Scientist: The target is AP-4-A phosphorylase from Lactobacillaceae, with this sequence: MPQADCIFCHLPQTSIVLENDLAVAFWDIHPVSQGHLLVIPRTHRRYFFDLSEEELLAINRLIQAGKTLIDQQYHPDGYNVGANVGLYGGQTVMHCHLHLIPRYRGDDPNPAGGIRKMLPNGQEFA

The starting minibinder is: SRAQTEELIRELREAKGKPNEANAAQARKFRPEGSEQSDEELLRSARAGLRAIRQIRAEGIKVTPNFNFTDEEVDRTIELLEEELAQ

In silico complex, binder last:
Amino acid sequence: MPQADCIFCHLPQTSIVLENDLAVAFWDIHPVSQGHLLVIPRTHRRYFFDLSEEELLAINRLIQAGKTLIDQQYHPDGYNVGANVGLYGGQTVMHCHLHLIPRYRGDDPNPAGGIRKMLPNGQEFA
Amino acid sequence: SRAQTEELIRELREAKGKPNEANAAQARKFRPEGSEQSDEELLRSARAGLRAIRQIRAEGIKVTPNFNFTDEEVDRTIELLEEELAQ
């Protein structure tokens, strides 16, 4: 059921880039890289863990289609894919969204590790 | 429409060498960032982009990535690009 105060429940049709029966994709309005795409379930699901198997498959199909489009338009050298889950995972809009973030040579002088570098002071948990 | 398809191909042909501002916006959908392309490379890039859209739509995904070509317009444009590239 749509939530009245959720901006992702009320996306303008003109912002949607890709869609299938259970999911939609749109460009992030505050992108961290050229071609930064968000993919969300149509139904309001708060967290990644609330997605059904069918919704997960629908989202993945849009991620794959998004990669195909982004490859053609921007020719990235790599990708990060993921979700922030919950307040302490950094989620700020409480409608589940997966990020497809294209990466380009030189955008990080030390690209190894990728997502493992998200914590500012820690490297490995002892 | 057929008219939109023929206009796109005309703009791609006229972008050979030095595209103007209007043509740059259209060509940018299919051109790698920061590169200069030969006319053949531009047409191949446009064909590859349209083939990708056709593939995605065949999987049941609606694609609206900055233009509203119908499936017939996509197919026709690919055919015209294939004819141009075969020369």
């Amino acid at each position: 059921m749509p939530q009245a105060d959720c901006i992702f429940c009320h996306l303008p049709q003109t912002s949607i880039v890709l869609e299938n029966d259970l999911a939609v994709a749109f460009w992030d309005i505050h992108p961290v890289s050229q071609g930064h795409l968000l993919v969300i379930p149509r139904t309001h699901r708060r967290y990644f863990f609330d997605l059904s198997e069918e919704e997960l498959l629908a989202i993945n199909r849009l991620i794959q289609a998004g990669k195909t489009l982004i490859d053609q338009q921007y020719h990235p050298d790599g990708y990060n894919v993921g979700a922030n889950v919950g307040l302490y995972g950094g989620q700020t809009v409480m409608h589940c969204h997966l990020h497809l973030i294209p990466r380009y040579r030189g955008d990080d002088p030390n690209p190894a590790g990728g997502i493992r570098k998200m914590l500012p002071n820690g490297q490995e948990f002892a | 429409s057929r008219a939109q398809t023929e206009e796109l191909i005309r703009e791609l042909r006229e972008a050979k060498g030095k595209p103007n501002e209007a043509n740059a916006a259209q060509a940018r959908k299919f051109r790698p960032e920061g590169s200069e392309q030969s006319d053949e490379e531009l047409l191949r890039s446009a064909r590859a982009g349209l083939r990708a859209i056709r593939q995605i739509r065949a999987e049941g995904i609606k694609v609206t990535p900055n233009f509203n070509f119908t499936d017939e317009e996509v197919d026709r444009t690919i055919e015209l690009l294939e004819e141009e590239l075969a020369q």

Colleague: Every structure and effect on binding here is a computed prediction, presumably a reasonable guess, and none is measured.

Scientist: Is the I61S plus V63L variant predicted to bind less well than the starting design?

Colleague: Yes, weaker binding is predicted, so the start remains our baseline. In a binder loop, Ile61 rests against the target's Leu18, Arg61 and Leu62, and Val63 also meets that Leu18. The variant cannot be placed reliably. Serine may give up too much nonpolar surface, but either replacement could be responsible.

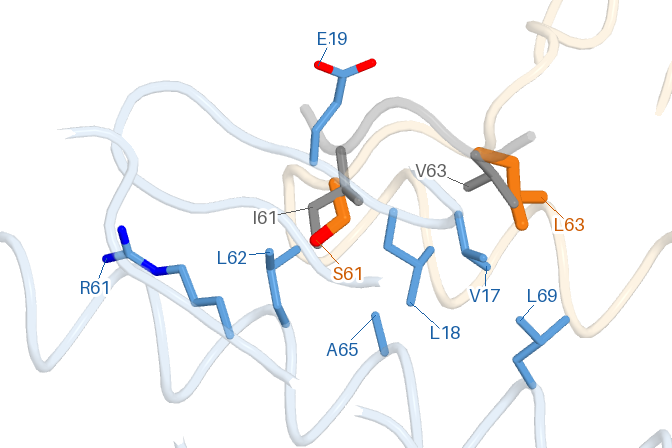
I61S and V63L, with old side chains gray and new ones orange, near target Leu18, Arg61 and Leu62 in blue. In every panel, a dashed line is a polar contact in that particular model; some don't hold up in repeat predictions, and the text doesn't count them.

Scientist: Does E21A with Q55P reduce affinity?

Colleague: Yes, predicted affinity decreases. Neither Glu21 in the binder's second helix nor Gln55 in its third has a steady target contact, and the variant's placement is uncertain, so contacts don't explain this. Proline might disrupt the third helix, though its effect isn't isolated.

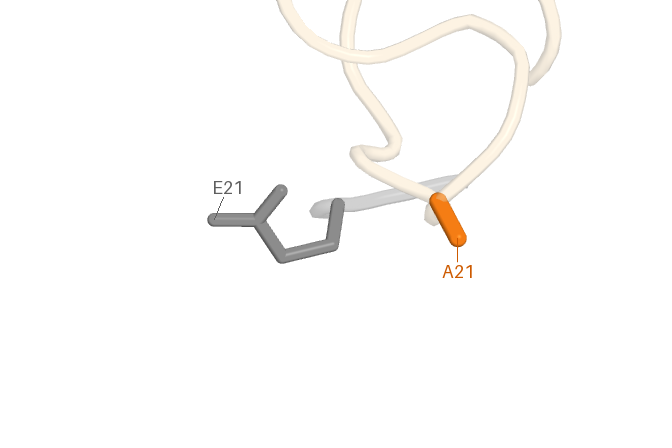
E21A, overlaid on the baseline pose, with no target residue near enough to draw.

Scientist: Is the interaction likely to be reinforced by I56K?

Colleague: No, it is predicted to be severely undermined. Ile56, in the binder's third helix, lies against target Ala65, Thr68 and Leu69. Lysine yields no dependable pose, plausibly because it brings a charge into a largely nonpolar patch.

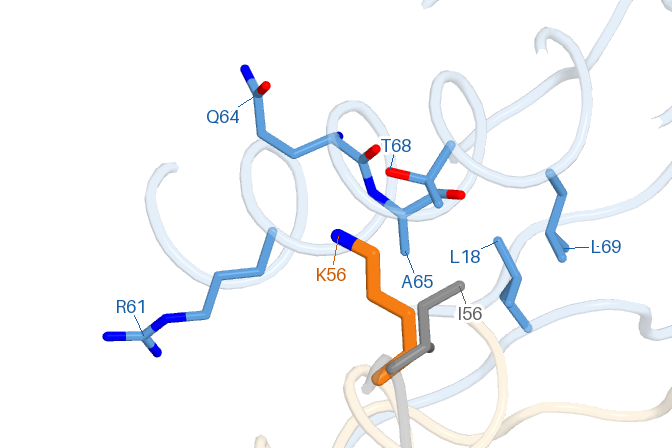
I56K, overlaid on the baseline pose, near target Ala65, Thr68 and Leu69.

Scientist: Does the A52Y variant show enhanced affinity?

Colleague: No, modelled affinity is greatly diminished. Ala52, on the same binder helix, just grazes target Thr68 and Gln72. With tyrosine, no clear binding arrangement emerges, suggesting there is too little room for a ring.

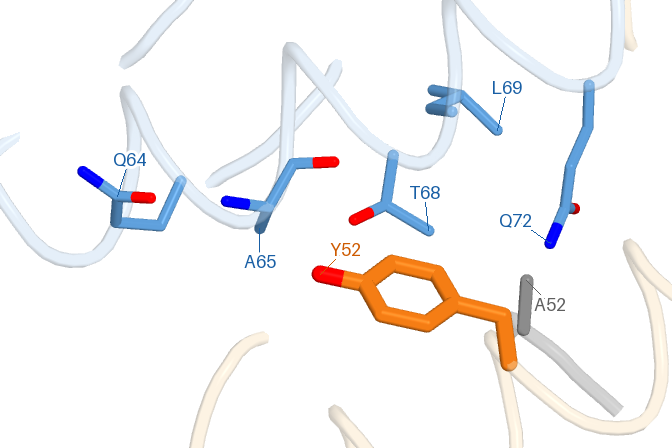
A52Y beside target Thr68, Leu69 and Gln72.

Scientist: What about I61Y? Worth it?

Colleague: Probably not; binding is predicted to fall sharply. The binder loses its well-defined position, where Ile61 fits among target Leu18, Arg61 and Leu62. Tyrosine may be too bulky for that spot.

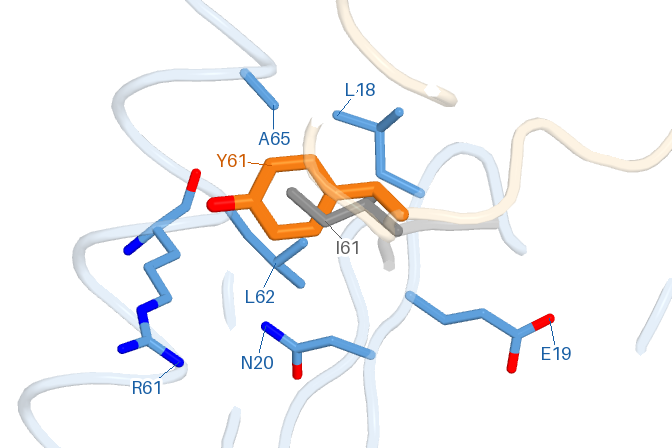
I61Y with target Leu18, Arg61 and Leu62.

Scientist: Where does K29Q with A48H land relative to the baseline?

Colleague: On par in the predictions, so neither is kept. At binder position 29, in the second helix, glutamine loses lysine's faint contact with target Gln73. At 48, in the third, histidine brushes target Gln72 much as alanine does. Both positions seem peripheral in this pose.

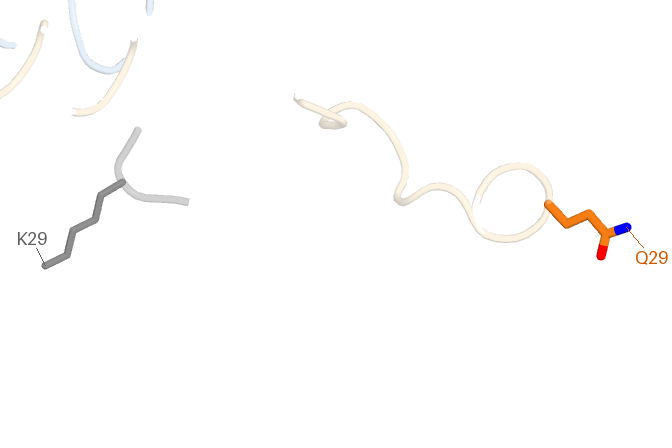
K29Q, with the baseline binder overlaid on the new pose and no target residue near enough to draw.

Scientist: Is weaker binding expected from V63W with T64V?

Colleague: Yes, a loss is predicted. In the binder loop, Val63 contacts target Leu18, while Thr64 hydrogen-bonds to the backbone of target Ile16 and pairs backbone to backbone with target Val17. Valine lacks threonine's hydroxyl, and tryptophan may crowd the loop, but the variant's pose is uncertain and the effects can't be separated.

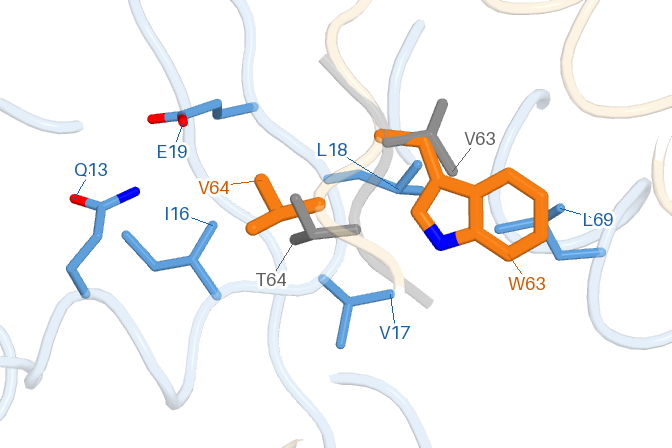
V63W and T64V alongside target Ile16, Val17 and Leu18.

Scientist: Does I61W reduce affinity?

Colleague: Yes, computed affinity drops steeply, and the binder has no reliable placement. As with tyrosine, a large ring seems a poor match for the space isoleucine fills beside target Leu18 and Leu62.

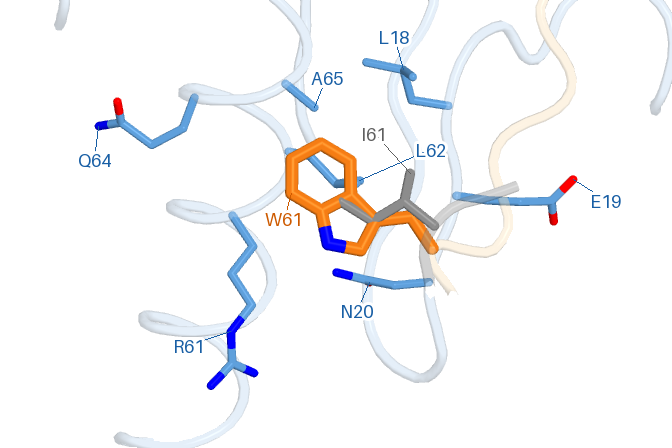
I61W, overlaid on the baseline pose, near target Leu18, Arg61 and Leu62.

Scientist: Is I61M likely to reinforce the interaction?

Colleague: No, it is expected to undermine it, though less than the aromatics do. Methionine is nonpolar, yet gives no convincing fit against those target leucines. Isoleucine's compact, branched shape may matter as well as its greasiness.

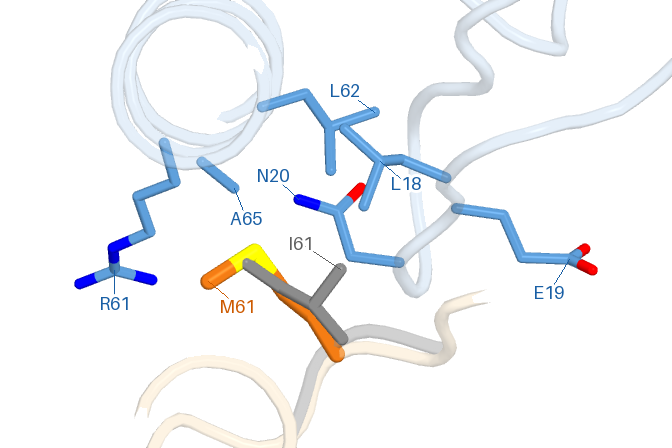
I61M beside target Leu18, Arg61 and Leu62.

Scientist: Does the I61Q plus V63I variant show enhanced affinity?

Colleague: No, predicted affinity is diminished. Both original binder residues touch target Leu18, and their replacements can't be located with confidence. A polar amide probably suits this patch poorly, although V63I could contribute.

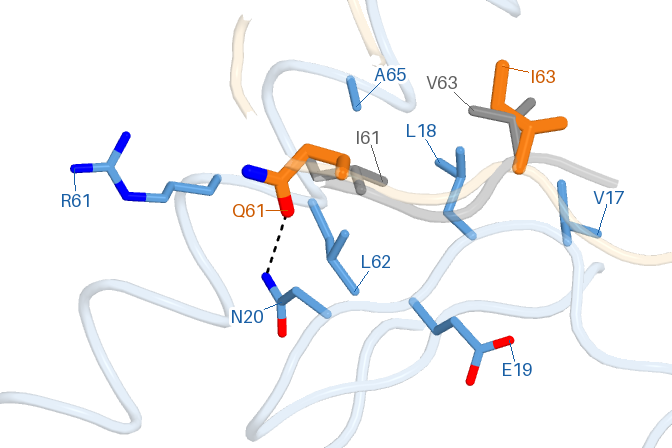
I61Q and V63I near target Val17, Leu18 and Leu62.

Scientist: Is I53V with I61V worth it?

Colleague: Not for binding; little change is expected, so the baseline stays. Shortening Ile53 in the binder's third helix removes a glancing contact with target Leu69. Binder Val61 still meets target Leu18 and Leu62, and exchanges Arg61 for Ala65. The pose shifts, and binder Lys62 loses its salt bridge to target Glu19. The tolerance fits a preference for branched, nonpolar residues at 61.

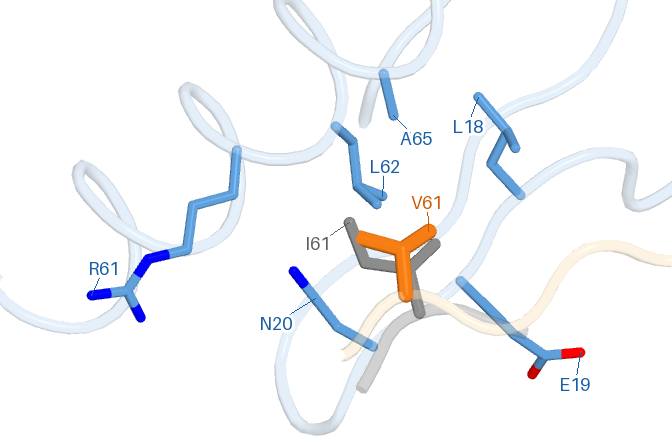
I61V with target Leu18, Leu62 and Ala65.

Scientist: Where does K62R land?

Colleague: Far above the baseline in predicted binding, and it becomes the new one. In the binder loop, arginine keeps lysine's backbone hydrogen bond, packing and salt bridge with target Glu19, despite lying near the positive charge of target Arg42. The pose shifts, and Gln26 in the binder's second helix now meets target Pro31 and hydrogen-bonds to the backbone of target Gly35 and His36. The gain may come from this wider interface, since the local contacts don't explain it.

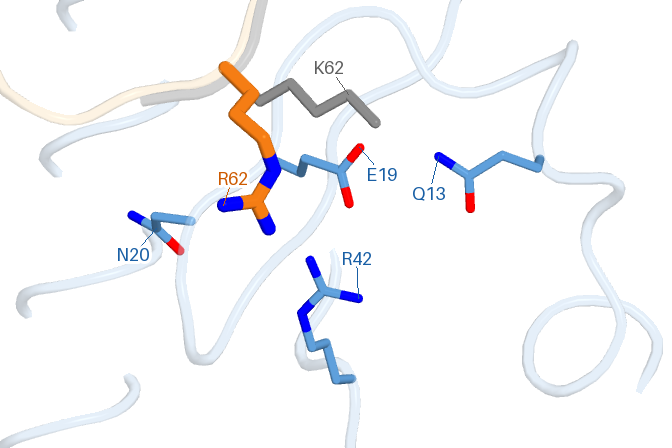
K62R near target Glu19 and Arg42.

Scientist: Is the N23Q variant expected to bind less well than this baseline?

Colleague: No; better binding is predicted, and it is carried forward. Asn23, in the binder's second helix, hydrogen-bonds to target Trp27. Glutamine instead lies against that ring and hydrogen-bonds to target Gln73 and Tyr74, presumably helped by its extra methylene. Binder Asn20 also gains contact with target Trp27, and binder Asn66 and Asn68 with target Gln73.

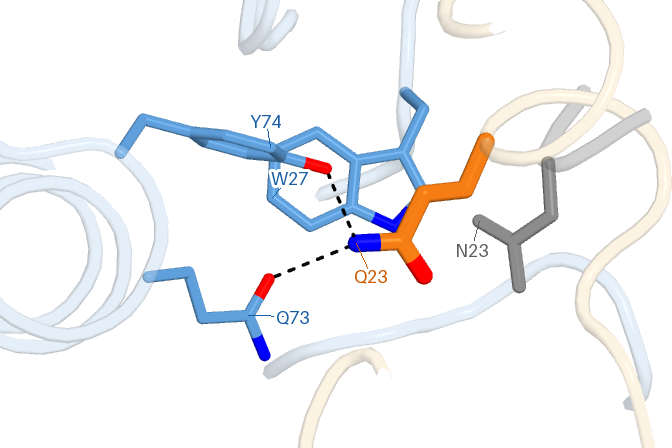
N23Q among target Trp27, Gln73 and Tyr74.

Scientist: Does Q26S reduce affinity?

Colleague: Yes, modelled affinity decreases. Binder Gln26 rests on target Pro31 and hydrogen-bonds to the target backbone at Asp28, Gly35 and His36. Serine only skims that loop, apparently too short to make those bonds. Binder Asn20 also loses contact with target Trp27.

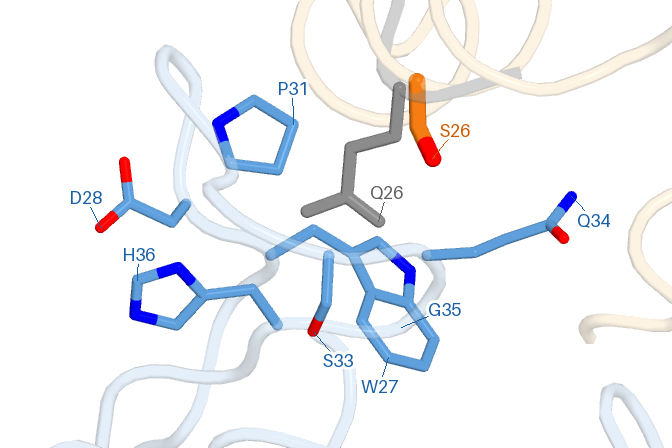
Q26S beside target Asp28, Pro31, Gly35 and His36.

Scientist: Is the interaction likely to be reinforced by K18N with A27L?

Colleague: No, it is predicted to be much weaker. Binder loop position 18 has no steady target contact either way, while leucine at 27, in the second helix, loses alanine's light touch on target Gln34. The pose shifts, and binder Asn20, Ala22 and Gln23 all lose their packing against target Trp27. That may explain the drop, but neither replacement can be singled out.

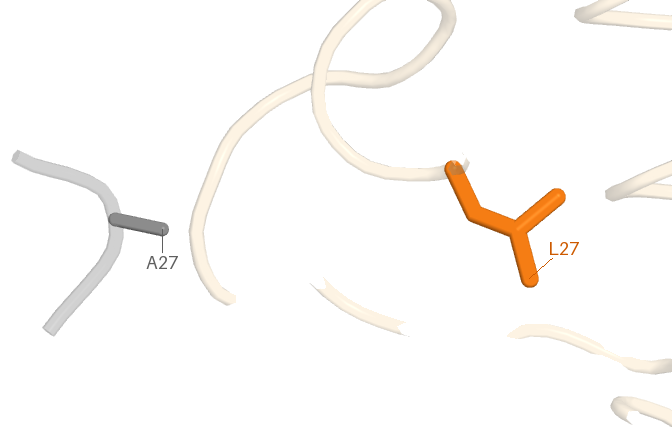
A27L, with the baseline binder overlaid on the new pose and no target residue near enough to draw.

Scientist: Does the G17A plus N66T variant show enhanced affinity?

Colleague: Yes, predicted affinity is enhanced, and both join the baseline. At binder loop position 66, threonine preserves asparagine's hydrogen bonds with target Gln73 and adds packing against target Leu69. Binder Asn20 trades its contact with target Trp27 for a bond to the backbone of target Ser15, and binder Asn68 gains one to the backbone of target Gln73. Binder position 17 has no steady target contact, but alanine might stabilize the first helix, so the credit belongs to the pair.

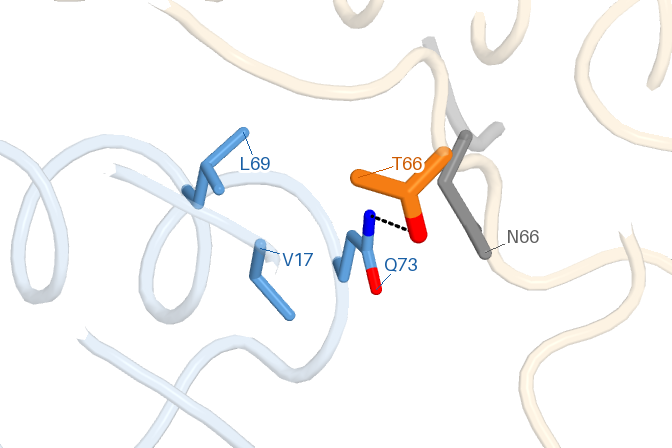
N66T with target Val17, Leu69 and Gln73.

Scientist: How about F30M? Worth it?

Colleague: Probably not; binding is predicted to fall. Phe30, in the binder's second helix, covers target Pro31, Val32, Ser33 and Gln34. Methionine retains only Gln34, and binder Lys29 loses a hydrogen bond to the backbone of target Pro31. A broad ring seems to cover this loop better than a flexible chain.

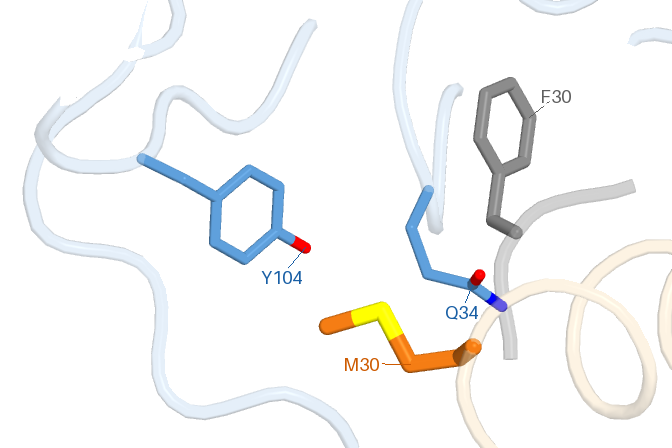
F30M near target Gln34 and Tyr104, with the baseline binder overlaid on the new pose.

Scientist: Where does Q26K land?

Colleague: Far below the baseline, as computed. Lysine still touches target Pro31 but loses glutamine's bonds to the target backbone, perhaps because an amide can both donate and accept hydrogen bonds while lysine only donates. The pose shifts: binder Gln23 leaves target Gln73 for Pro31 and His36, and binder Ala27 settles against target Gln34. Binder Asn20 and Ala22 lose their holds on target Ser15 and Trp27, respectively.

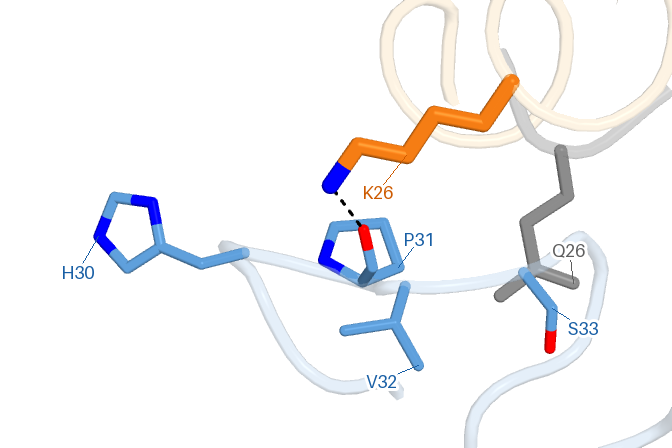
Q26K near target His30, Pro31, Val32 and Ser33, with the baseline binder overlaid on the new pose.

Scientist: Is weaker binding predicted for A52S?

Colleague: No, comparable binding is expected, and alanine stays. In this baseline, binder Ala52 sits against target Gln72; serine lightly touches target Thr68 and Gln72. Taken with the tyrosine result, this suggests that small size is what matters here.

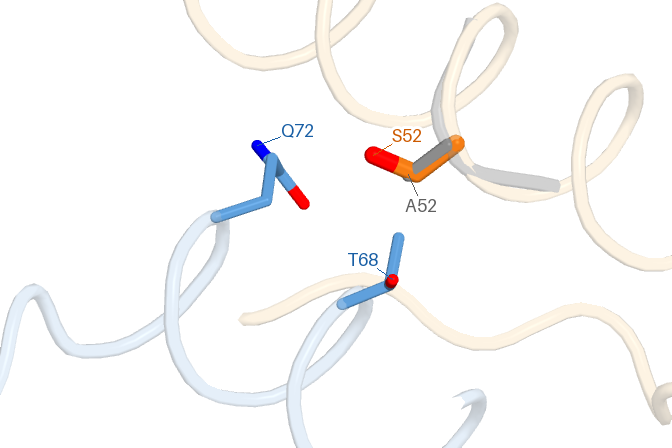
A52S beside target Thr68 and Gln72.

Scientist: Which design comes out best overall?

Colleague: The one carrying G17A, N23Q, K62R and N66T. It has a confidently modelled interface and is predicted to bind far better than the start: SRAQTEELIRELREAKAKPNEAQAAQARKFRPEGSEQSDEELLRSARAGLRAIRQIRAEGIRVTPTFNFTDEEVDRTIELLEEELAQ

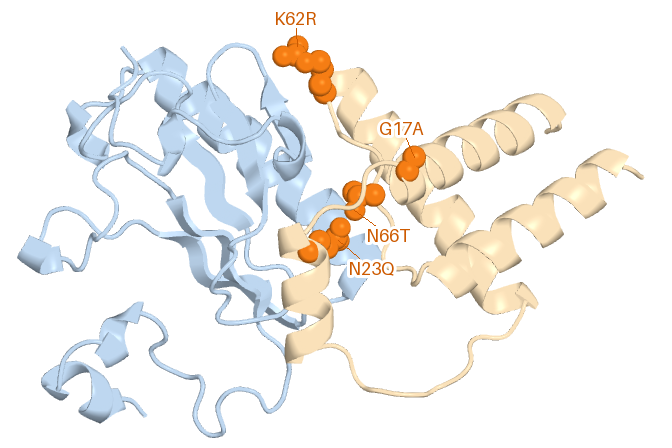
The final complex, with the target pale blue, the binder pale orange and side chains that differ from the start as orange spheres.

Scientist: So what does this target want from a binder?

Colleague: The predictions favor branched, nonpolar side chains at binder positions 56, 61 and 63, covering the patch around target Leu18. Beside them, they favor Arg62 pairing with target Glu19, Thr64 bonding to the target backbone, and Thr66, introduced together with Ala17, bridging target Leu69 and Gln73. On the binder's second helix, they favor Gln23 reaching target Trp27, Gln73 and Tyr74, Gln26 bonding to the backbone of the target loop around Pro31, and aromatic Phe30 lying over that loop. Binder position 52 does best small.

They disfavor lysine at binder position 56, aromatics or methionine at 61, tyrosine at 52, serine or lysine at 26, and methionine at 30. Polar residues at 61, proline at 55 and leucine at 27 also look risky, though that evidence comes only from paired replacements.